Biochemist: The target is a 4Fe-4S dicluster domain-containing protein from a Thermoplasmata archaeon.
Target sequence: MRSVDVKVQTEKCTGCRHCFDVCPVNVFVMHIRTEFPDVIDDAEVAAKFQFRAEKSVAEHGPDCILCNACLTECEGSCITIWDDEGKTYQSVYK
Starting nanobody, numbered sequentially along the chain: QVQLQESGGGLVQAGGSLRLSCAASGRTDDIGMLGWFRQAPGKEREFVAAIFWRIDLINYADSVKGRFTISRDNAKNTVYLQMNSLKPEDTAVYYCAAVLRKEYGKKEMYWGQGTQVTVSS

The two are predicted to dock like this:
Amino acid sequence: MRSVDVKVQTEKCTGCRHCFDVCPVNVFVMHIRTEFPDVIDDAEVAAKFQFRAEKSVAEHGPDCILCNACLTECEGSCITIWDDEGKTYQSVYK
Amino acid sequence: QVQLQESGGGLVQAGGSLRLSCAASGRTDDIGMLGWFRQAPGKEREFVAAIFWRIDLINYADSVKGRFTISRDNAKNTVYLQMNSLKPEDTAVYYCAAVLRKEYGKKEMYWGQGTQVTVSS
């Protein structure tokens, strides 16, 4: 049985902290933007939302309980979850 | 620092309905999520449904969408799970869970003792 995997697409992450705040099991850790010097922020997301001083990283993805709360809260629609059977859940901002 | 008491489980035929209740007591002011998980024999505990109070979000596992409805009574610190169109695959121990926000953004999950739901064909 494979473990749950969670990824944040860094170039679309606005640093809004919504995933960090909502996650009941602390999957996400916020990192300072300067840790990502080679990442160019996504232009389509920048047209809608301000990019902040942080990026989210799903450091504890295997702890994910598949509640999917983060998927509607992510401003950049940049979170993907793969469950233990390989099914994919894609974020779509509410 | 929070206690959770489930009730409403039982035996029901496929196609039937049950309503589960979970009453929270203790330090309930810090609850950010209250919801339901389930564990079938030989399987890991899985998410069923929850209410995320701070953002007014209700989410369901795909396997129960359209059949189960979660609701709350804020005056009683109680959540309910209305389970309709039950299938044998819904057979499990159902656990109420609460997530409390602690200092420095840490979250802690608290569990009830569980209530057995058995769906016969």
């Amino acid at each position: 049985m494979r473990s749950v995997d969670v990824k944040v697409q860094t170039e679309k992450c606005t640093g809004c902290r919504h995933c960090f705040d909502v996650c009941p099991v602390n999957v996400f850790v916020m990192h300072i933007r300067t840790e990502f010097p080679d990442v160019i922020d996504d232009a389509e997301v920048a047209a809608k939302f301000q990019f902040r001083a942080e990026k989210s990283v799903a450091e504890h993805g295997p702890d994910c309980i598949l509640c999917n709360a983060c998927l509607t809260e992510c401003e950049g629609s940049c979170i993907t979850i793969w469950d233990d059977e390989g099914k994919t859940y894609q974020s779509v901002y509410k | 620092q929070v206690q959770l008491q489930e009730s409403g489980g039982g035996l029901v035929q496929a196609g039937g309905s049950l309503r589960l209740s979970c009453a929270a007591s203790g330090r309930t002011d810090d609850i950010g999520m209250l919801g339901w998980f389930r564990q079938a024999p030989g399987k890991e505990r899985e998410f069923v449904a929850a209410i995320f109070w701070r953002i007014d979000l209700i989410n369901y596992a795909d396997s129960v969408k359209g059949r189960f409805t979660i609701s709350r009574d804020n005056a009683k610190n109680t959540v309910y799970l209305q389970m309709n169109s039950l299938k044998p695959e819904d057979t499990a121990v159902y656990y109420c869970a609460a997530v409390l926000r602690k200092e420095y953004g840490k979250k802690e999950m608290y569990w009830g003792q569980g209530t057995q739901v058995t769906v016969s064909s």
Every structure and every binding outcome discussed here is computed, not measured. Take F52Y/V99L/G105P first. In the binder, F52 in CDR2 packs against target V22, C67 and A69. In CDR3, V99 rests on target P24, and G105 has only marginal contact with target N26. Weaker or stronger: the binder with F52Y/V99L/G105P?

Structural biologist: Much weaker, by prediction. The model settles on no trustworthy pose, so there are no new contacts to read. Proline may stiffen the CDR3 loop unhelpfully, but three substitutions arrive together and none can be blamed alone.

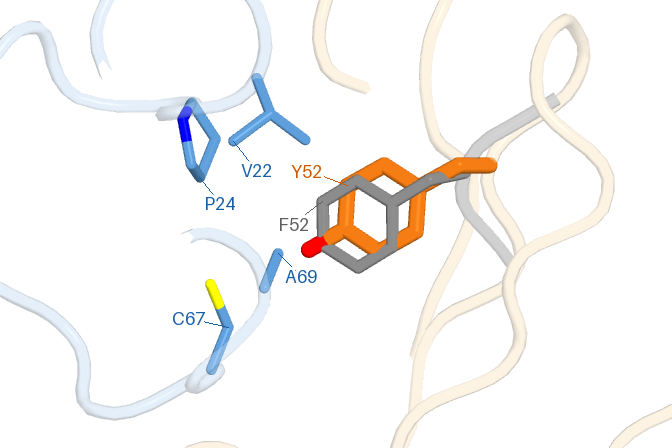
F52Y laid onto the earlier design's pose, near target V22, P24, C67 and A69, with the old side chain gray, the new one orange and the target blue. Dashes in these pictures mark polar contacts in a single prediction; the text goes by what most predictions agree on, which may be fewer bonds.

Biochemist: Next is L57H/R101K/G105Y, again on the starting design. L57 in CDR2 packs on target A69. R101 and G105, both in CDR3, lightly meet target D21 and N26. Would this variant be a stronger or a weaker candidate for binding the target?

Structural biologist: Considerably weaker, it seems from the predictions. Again no reliable pose emerges. Histidine is more polar than leucine and may suit A69 less well, though the other two changes could contribute.

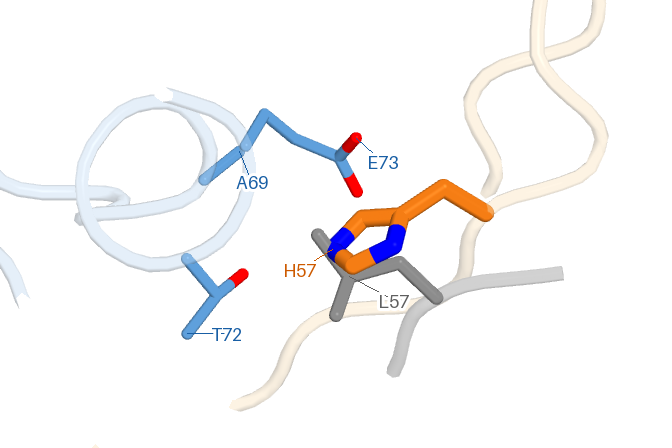
L57H beside target A69, T72 and E73.

Biochemist: Kindly let me know what you would expect F52Y/V99N to do to the strength of binding, if anything. F52 still packs on target V22, C67 and A69, and V99 on target P24.

Structural biologist: Probably weaken it greatly, the predictions say, once more without a dependable pose. Tyrosine brings a polar hydroxyl to a side chain that had sat among mostly apolar neighbors, which may be part of the problem. F52Y has now appeared in two losing designs, but never by itself.

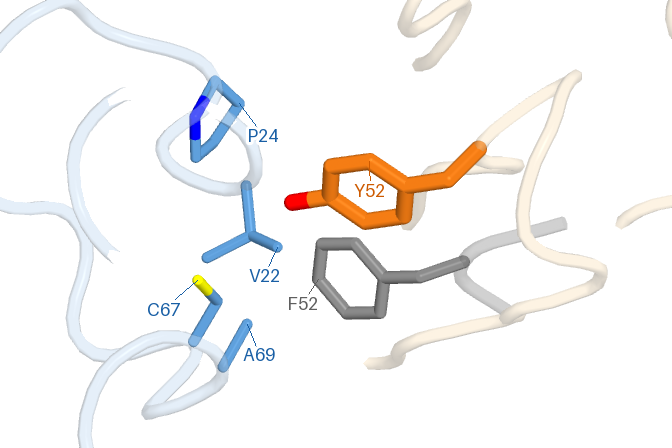
F52Y beside target V22, P24, C67 and A69.

Biochemist: Weaker or stronger: the binder with I55Y/N59M? Both positions are in CDR2. I55 packs on target V22 and E73, while the N59 side chain hydrogen-bonds to the backbone of target C67 and N68.

Structural biologist: Stronger, by prediction, so this becomes the running best. Y55 hydrogen-bonds to target D21 and packs on D21, V22 and E73. M59 gives up its hydrogen bonds and packs on N68 and A69 instead, while binder L57 now also reaches E73. Tyrosine's larger aromatic side chain probably covers more of the target, but the credit can't be divided between the two changes.

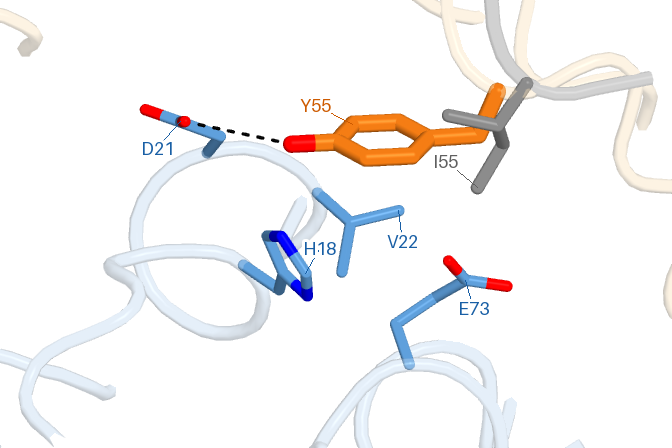
I55Y beside target H18, D21, V22 and E73.

Biochemist: On that running best, would G32Y/M59N be a stronger or a weaker candidate? G32 in CDR1 has no steady target contact, and M59 packs on target N68 and A69.

Structural biologist: Much weaker, it seems from the model. Yet Y32 gains a side-chain hydrogen bond to the backbone of D21 and packs on V22, N59 regains its bonds to the C67 and N68 backbone, and binder R54 forms a salt bridge with D21. These contacts don't explain the loss. The running best keeps G32 and M59.

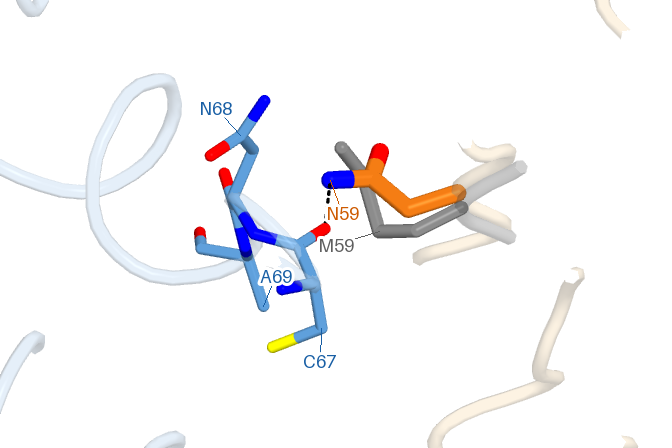
M59N beside target C67, N68 and A69.

Biochemist: What would you expect L57I/V99T to do to the strength of binding, if anything? L57 now packs on target A69 and E73, and V99 on P24.

Structural biologist: Probably weaken it, on the predictions. I57 keeps E73 but loses A69. T99 stays against P24 and adds a side-chain hydrogen bond to its backbone, and binder R54 pairs with D21. Isoleucine's different shape may cost the A69 contact, though the pairing with V99T leaves that unproven.

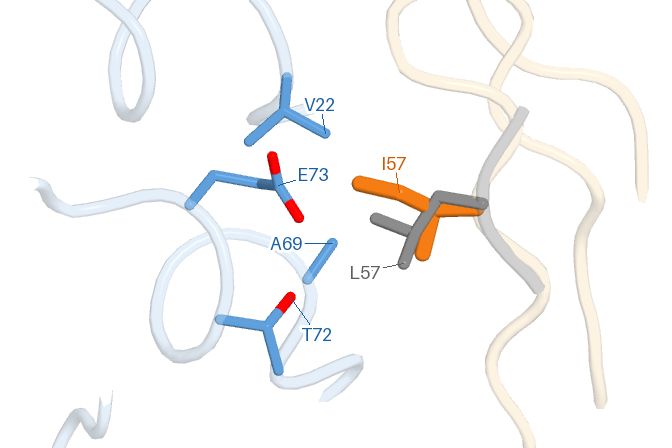
L57I beside target V22, A69, T72 and E73.

Biochemist: Weaker or stronger: the running best with R54K/K107L? R54 in CDR2 has no steady contact. In CDR3, the K107 side chain hydrogen-bonds to the backbone of target F20, D21 and C23 and packs on D21, while its own backbone bonds to N26.

Structural biologist: Weaker, by prediction. K54 packs on D21, but Y55 loses its packing there. L107 lies against P24, V25 and N26. Leucine cannot make the hydrogen bonds of lysine's charged end, a likely cost, although R54K came along too.

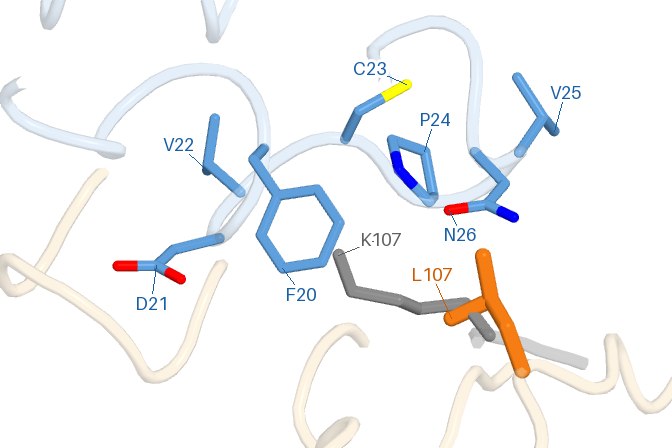
K107L beside target F20, D21, V22, C23, P24, V25 and N26.

Biochemist: Would the V99S/K106R variant be a stronger or a weaker candidate? Both residues are in CDR3. V99 packs on target P24, and K106 only grazes target N26.

Structural biologist: Stronger, it seems from the predictions, and it becomes the running best. S99 still touches P24 and hydrogen-bonds to its backbone. R106 packs on N26, hydrogen-bonds to target H60 and forms a salt bridge with target D63. Binder M109 also packs on P24 and V25. Arginine's positive charge suits acidic D63, but serine may matter as much.

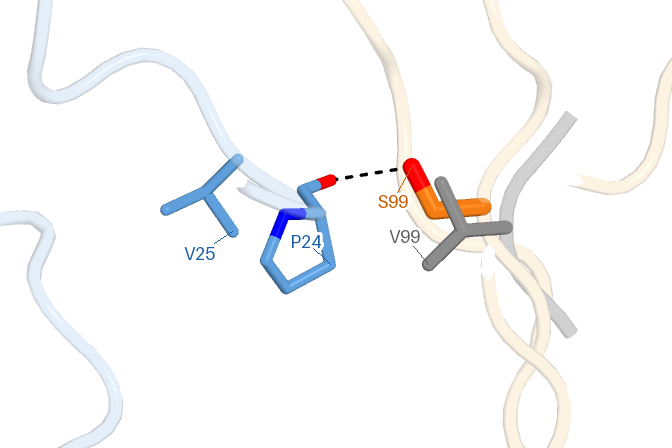
V99S beside target P24 and V25.

Biochemist: What would you expect M59N/G105Y to do now? M59 packs on target N68 and A69, and G105 is in slight contact with F20 and N26.

Structural biologist: Probably weaken binding greatly, according to the model. N59 hydrogen-bonds to the C67 and N68 backbone, but Y105 finds no steady contact. Elsewhere S99 loses its bond to P24, R101 loses a salt bridge with D21, and binder E44 ends up near target D84. The lost charge pairing and the two nearby negative charges may explain some of the drop.

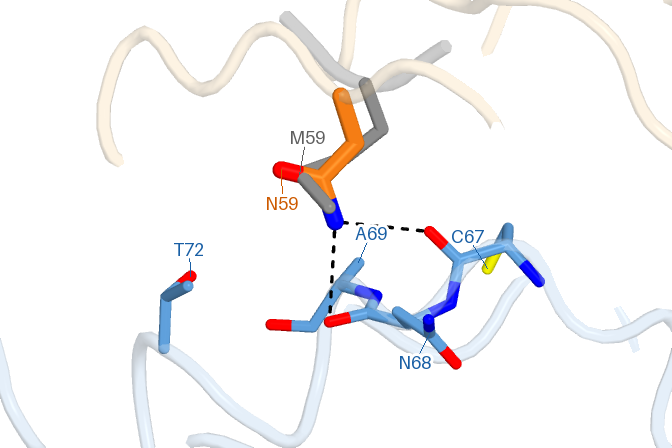
M59N beside target C67, N68, A69 and T72.

Biochemist: Weaker or stronger: the running best with F52Q/S99D? F52 packs on target V22, P24, C67 and A69. S99 packs on P24 and hydrogen-bonds to its backbone.

Structural biologist: Much weaker, by prediction, and the pose shifts. Q52 hydrogen-bonds to the D21 backbone but packs only on V22. D99 has just a slight contact with D21, and binder F37 leaves target I65. Polar glutamine is probably a poor stand-in for phenylalanine's broad apolar contact, although S99D may also hurt.

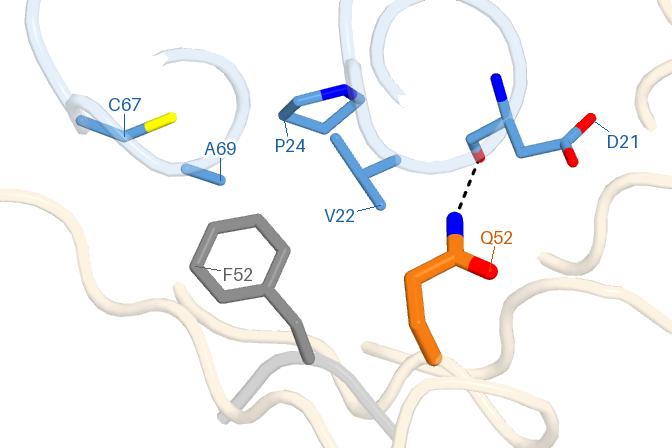
F52Q beside target D21, V22, P24, C67 and A69.

Biochemist: Would F52M/K107Q make a stronger or a weaker candidate? F52 has the same four neighbors. K107 hydrogen-bonds through its side chain to the backbone of target F20, D21 and C23, and through its backbone to N26.

Structural biologist: Far weaker, it seems from the predictions, with no pose to trust. Glutamine is shorter than lysine and uncharged, so it may not replace those bonds. F52M is an equally open suspect.

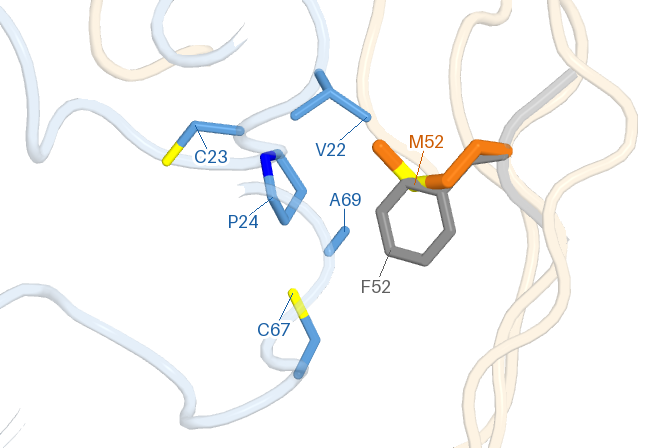
F52M laid onto the earlier design's pose, near target V22, C23, P24, C67 and A69.

Biochemist: Kindly let me know what you would expect from F52L/M59Y/M109V. F52 is as before, M59 packs on target N68 and A69, and M109 in CDR3 packs on P24 and V25.

Structural biologist: Probably a large loss of binding strength, on the predictions. The pose shifts. L52 touches only D21, Y59 hydrogen-bonds to target H18 and packs on E73, V109 keeps only P24, and Y55 loses D21 and V22. Leucine is smaller than phenylalanine and has no ring, which may leave the old site poorly filled.

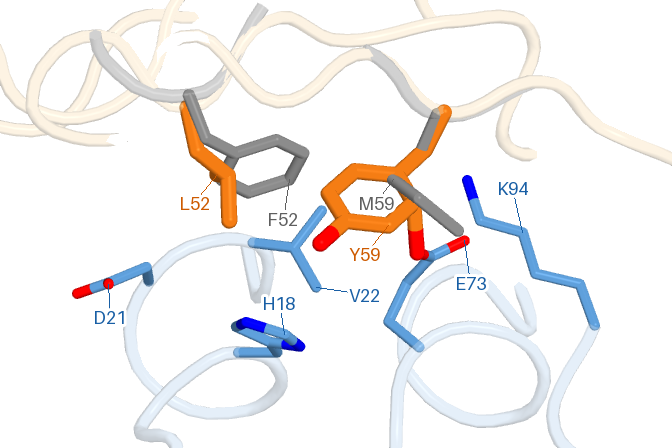
F52L and M59Y near target H18, D21, V22, E73 and K94, with the old binder laid onto the new pose.

Biochemist: Weaker or stronger: the running best with S99M/K102V? S99 packs on and hydrogen-bonds to target P24, while K102 in CDR3 lightly touches F20.

Structural biologist: Neither, by prediction. M99 keeps the P24 packing without the hydrogen bond, and V102 has no steady contact. Binder R101 gains a bond to the D21 backbone, while K107 loses one there. Gains and losses may roughly cancel. The running best keeps S99 and K102.

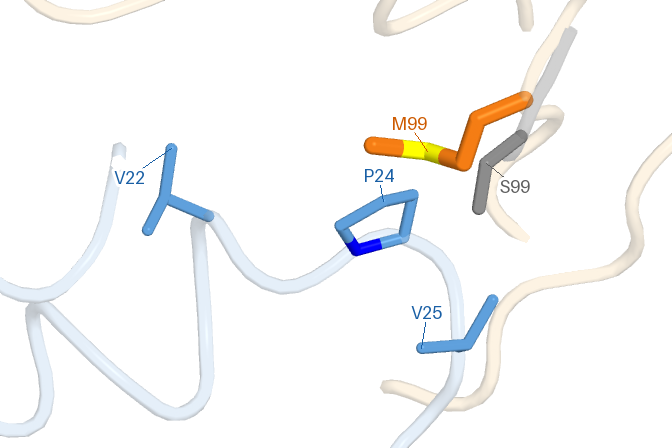
S99M beside target V22, P24 and V25.

Biochemist: Would M59T/S99N/G105Q be a stronger or a weaker candidate? M59 packs on target N68 and A69, S99 holds P24 as before, and G105 slightly touches F20 and N26.

Structural biologist: Weaker, it seems from the model. T59 hydrogen-bonds to the C67 backbone and packs on A69. N99 touches P24 without the hydrogen bond, Q105 has no steady contact, and binder M109 leaves P24. S99M also lost that hydrogen bond at no predicted cost, so its loss alone doesn't account for this result.

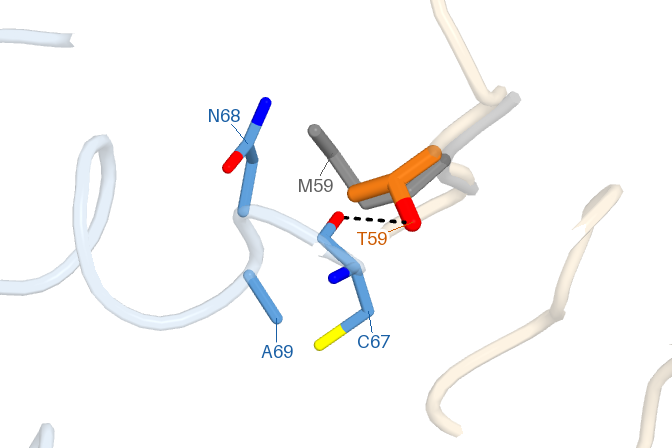
M59T beside target C67, N68 and A69.

Biochemist: What would you expect G32H/M59N/K102L to do to the strength of binding? G32 has no steady contact, M59 packs on target N68 and A69, and K102 only brushes F20.

Structural biologist: Probably strengthen it, the predictions say, giving a new running best. The H32 side chain hydrogen-bonds to the V22 backbone and packs on V22 and P24. N59 bonds to the C67 and N68 backbone, and L102 has no steady contact. Binder F37 and E44 now reach target M1, while F52 gives up V22. Histidine can both pack and hydrogen-bond, which may help, but the three changes aren't separated.

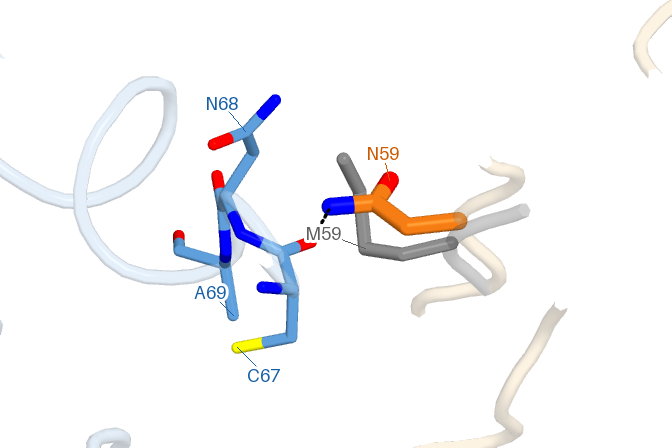
M59N beside target C67, N68 and A69.

Biochemist: Weaker or stronger: this running best with Y55F/Y104E? Y55 packs on target D21 and V22 and hydrogen-bonds to the D21 backbone. Y104 in CDR3 only skims F20.

Structural biologist: Neither, by prediction. F55 keeps the packing and loses the hydrogen bond, and E104 still skims F20. The aromatic ring may matter more here than the hydroxyl. The running best is unchanged.

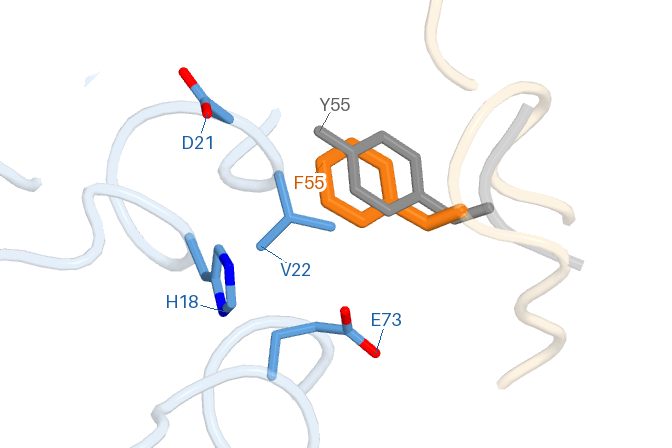
Y55F beside target H18, D21, V22 and E73.

Biochemist: Would W53I/L100I/G105Y be a stronger or a weaker candidate? W53 in CDR2 and L100 in CDR3 have no steady target contact, and G105 slightly touches F20 and N26.

Structural biologist: Neither; it seems equivalent in the predictions. I53 and I100 remain without steady contact, while Y105 packs on F20. Two of the changes lie off the interface, which fits a small effect, and the new aromatic contact brings no visible gain.

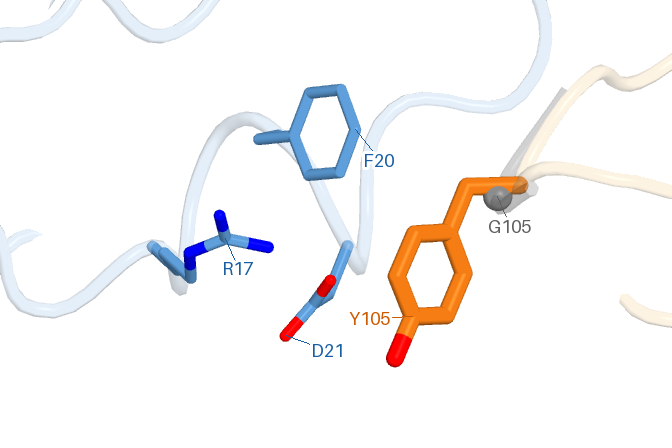
G105Y beside target R17, F20 and D21.

Biochemist: What would you expect F52M/Y55F/L57F to do? F52 packs on target P24, C67 and A69, Y55 holds D21 and V22, and L57 packs on A69.

Structural biologist: Probably weaken binding greatly, on the predictions. M52 touches only V22, while F55 and F57 keep their packing. Binder E44 loses its hydrogen bond to M1, and R45 and E46 lose contacts with target R2. Methionine lacks the aromatic ring of phenylalanine, a plausible cost, but L57F can't be excluded.

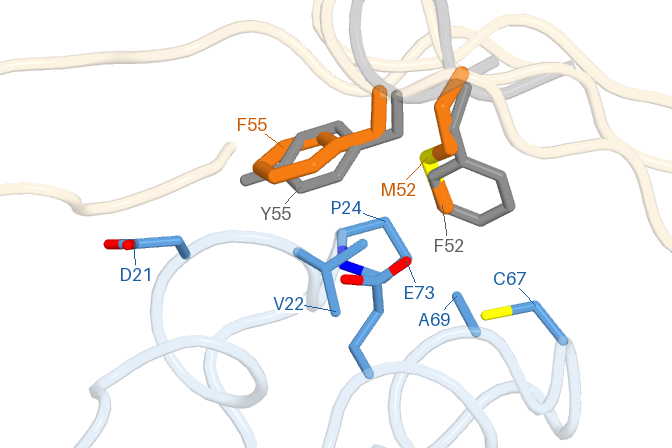
F52M and Y55F beside target D21, V22, P24, C67, A69 and E73.

Biochemist: Last, weaker or stronger: the running best with F52Y/Y55N? F52 and Y55 have the contacts you just heard.

Structural biologist: Weaker, by prediction. Y52 packs on V22 and A69, N55 has no steady contact, and R45 and E46 again lose R2. Asparagine is small and has no ring, so it probably can't cover D21 and V22 as tyrosine does.

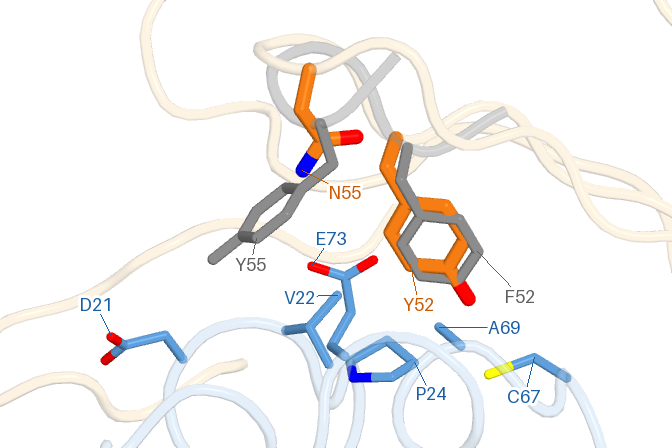
F52Y and Y55N beside target D21, V22, P24, C67, A69 and E73.

Biochemist: Which design finishes as the overall best?

Structural biologist: The one from G32H/M59N/K102L, predicted to be far stronger than the start. It differs there by H32, Y55, S99, L102 and R106; N59 is back to the original residue.
Final design: QVQLQESGGGLVQAGGSLRLSCAASGRTDDIHMLGWFRQAPGKEREFVAAIFWRYDLINYADSVKGRFTISRDNAKNTVYLQMNSLKPEDTAVYYCAASLRLEYGRKEMYWGQGTQVTVSS

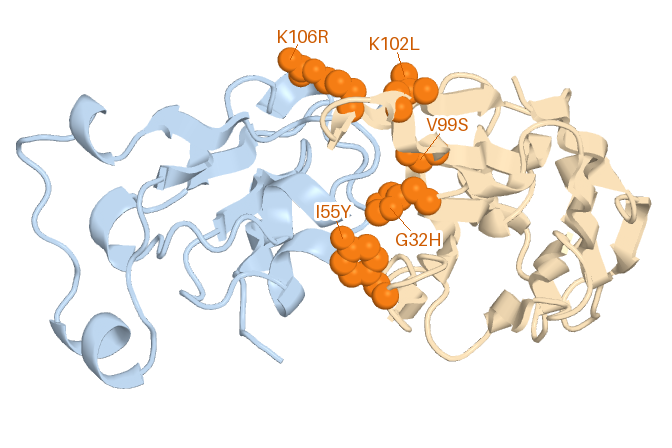
The whole final complex, with the target pale blue, the binder pale orange and the side chains that differ from the start as orange spheres.

Biochemist: So what does this target want from a binder?

Structural biologist: The predictions favor phenylalanine at 52, against P24, C67 and A69. Tyrosine, glutamine, methionine and leucine all appear there only in losing designs, though always with companions. Position 55 favors an aromatic residue over D21 and V22, with tyrosine and phenylalanine seeming equivalent. Leucine at 57 looks worth keeping, since histidine, isoleucine and phenylalanine occur only in losing combinations.

At 99, beside P24, small polar serine does well and methionine holds level, while aspartate, near acidic D21, is a risk. At 107, a long, positively charged lysine suits the exposed backbone of F20, D21 and C23; leucine and glutamine both come with losses. Position 59 depends on its company: asparagine and methionine each occur in an improved design. Histidine at 32 is promising, but not isolated.

Around the edge, E44, R45 and E46 hold M1 and R2, and D62 pairs with K87. None of these was varied, so their value is inferred from contacts alone. Above all, avoid shrinking or adding polarity to the aromatic contact at 52. Whether any of these designs really binds remains unknown.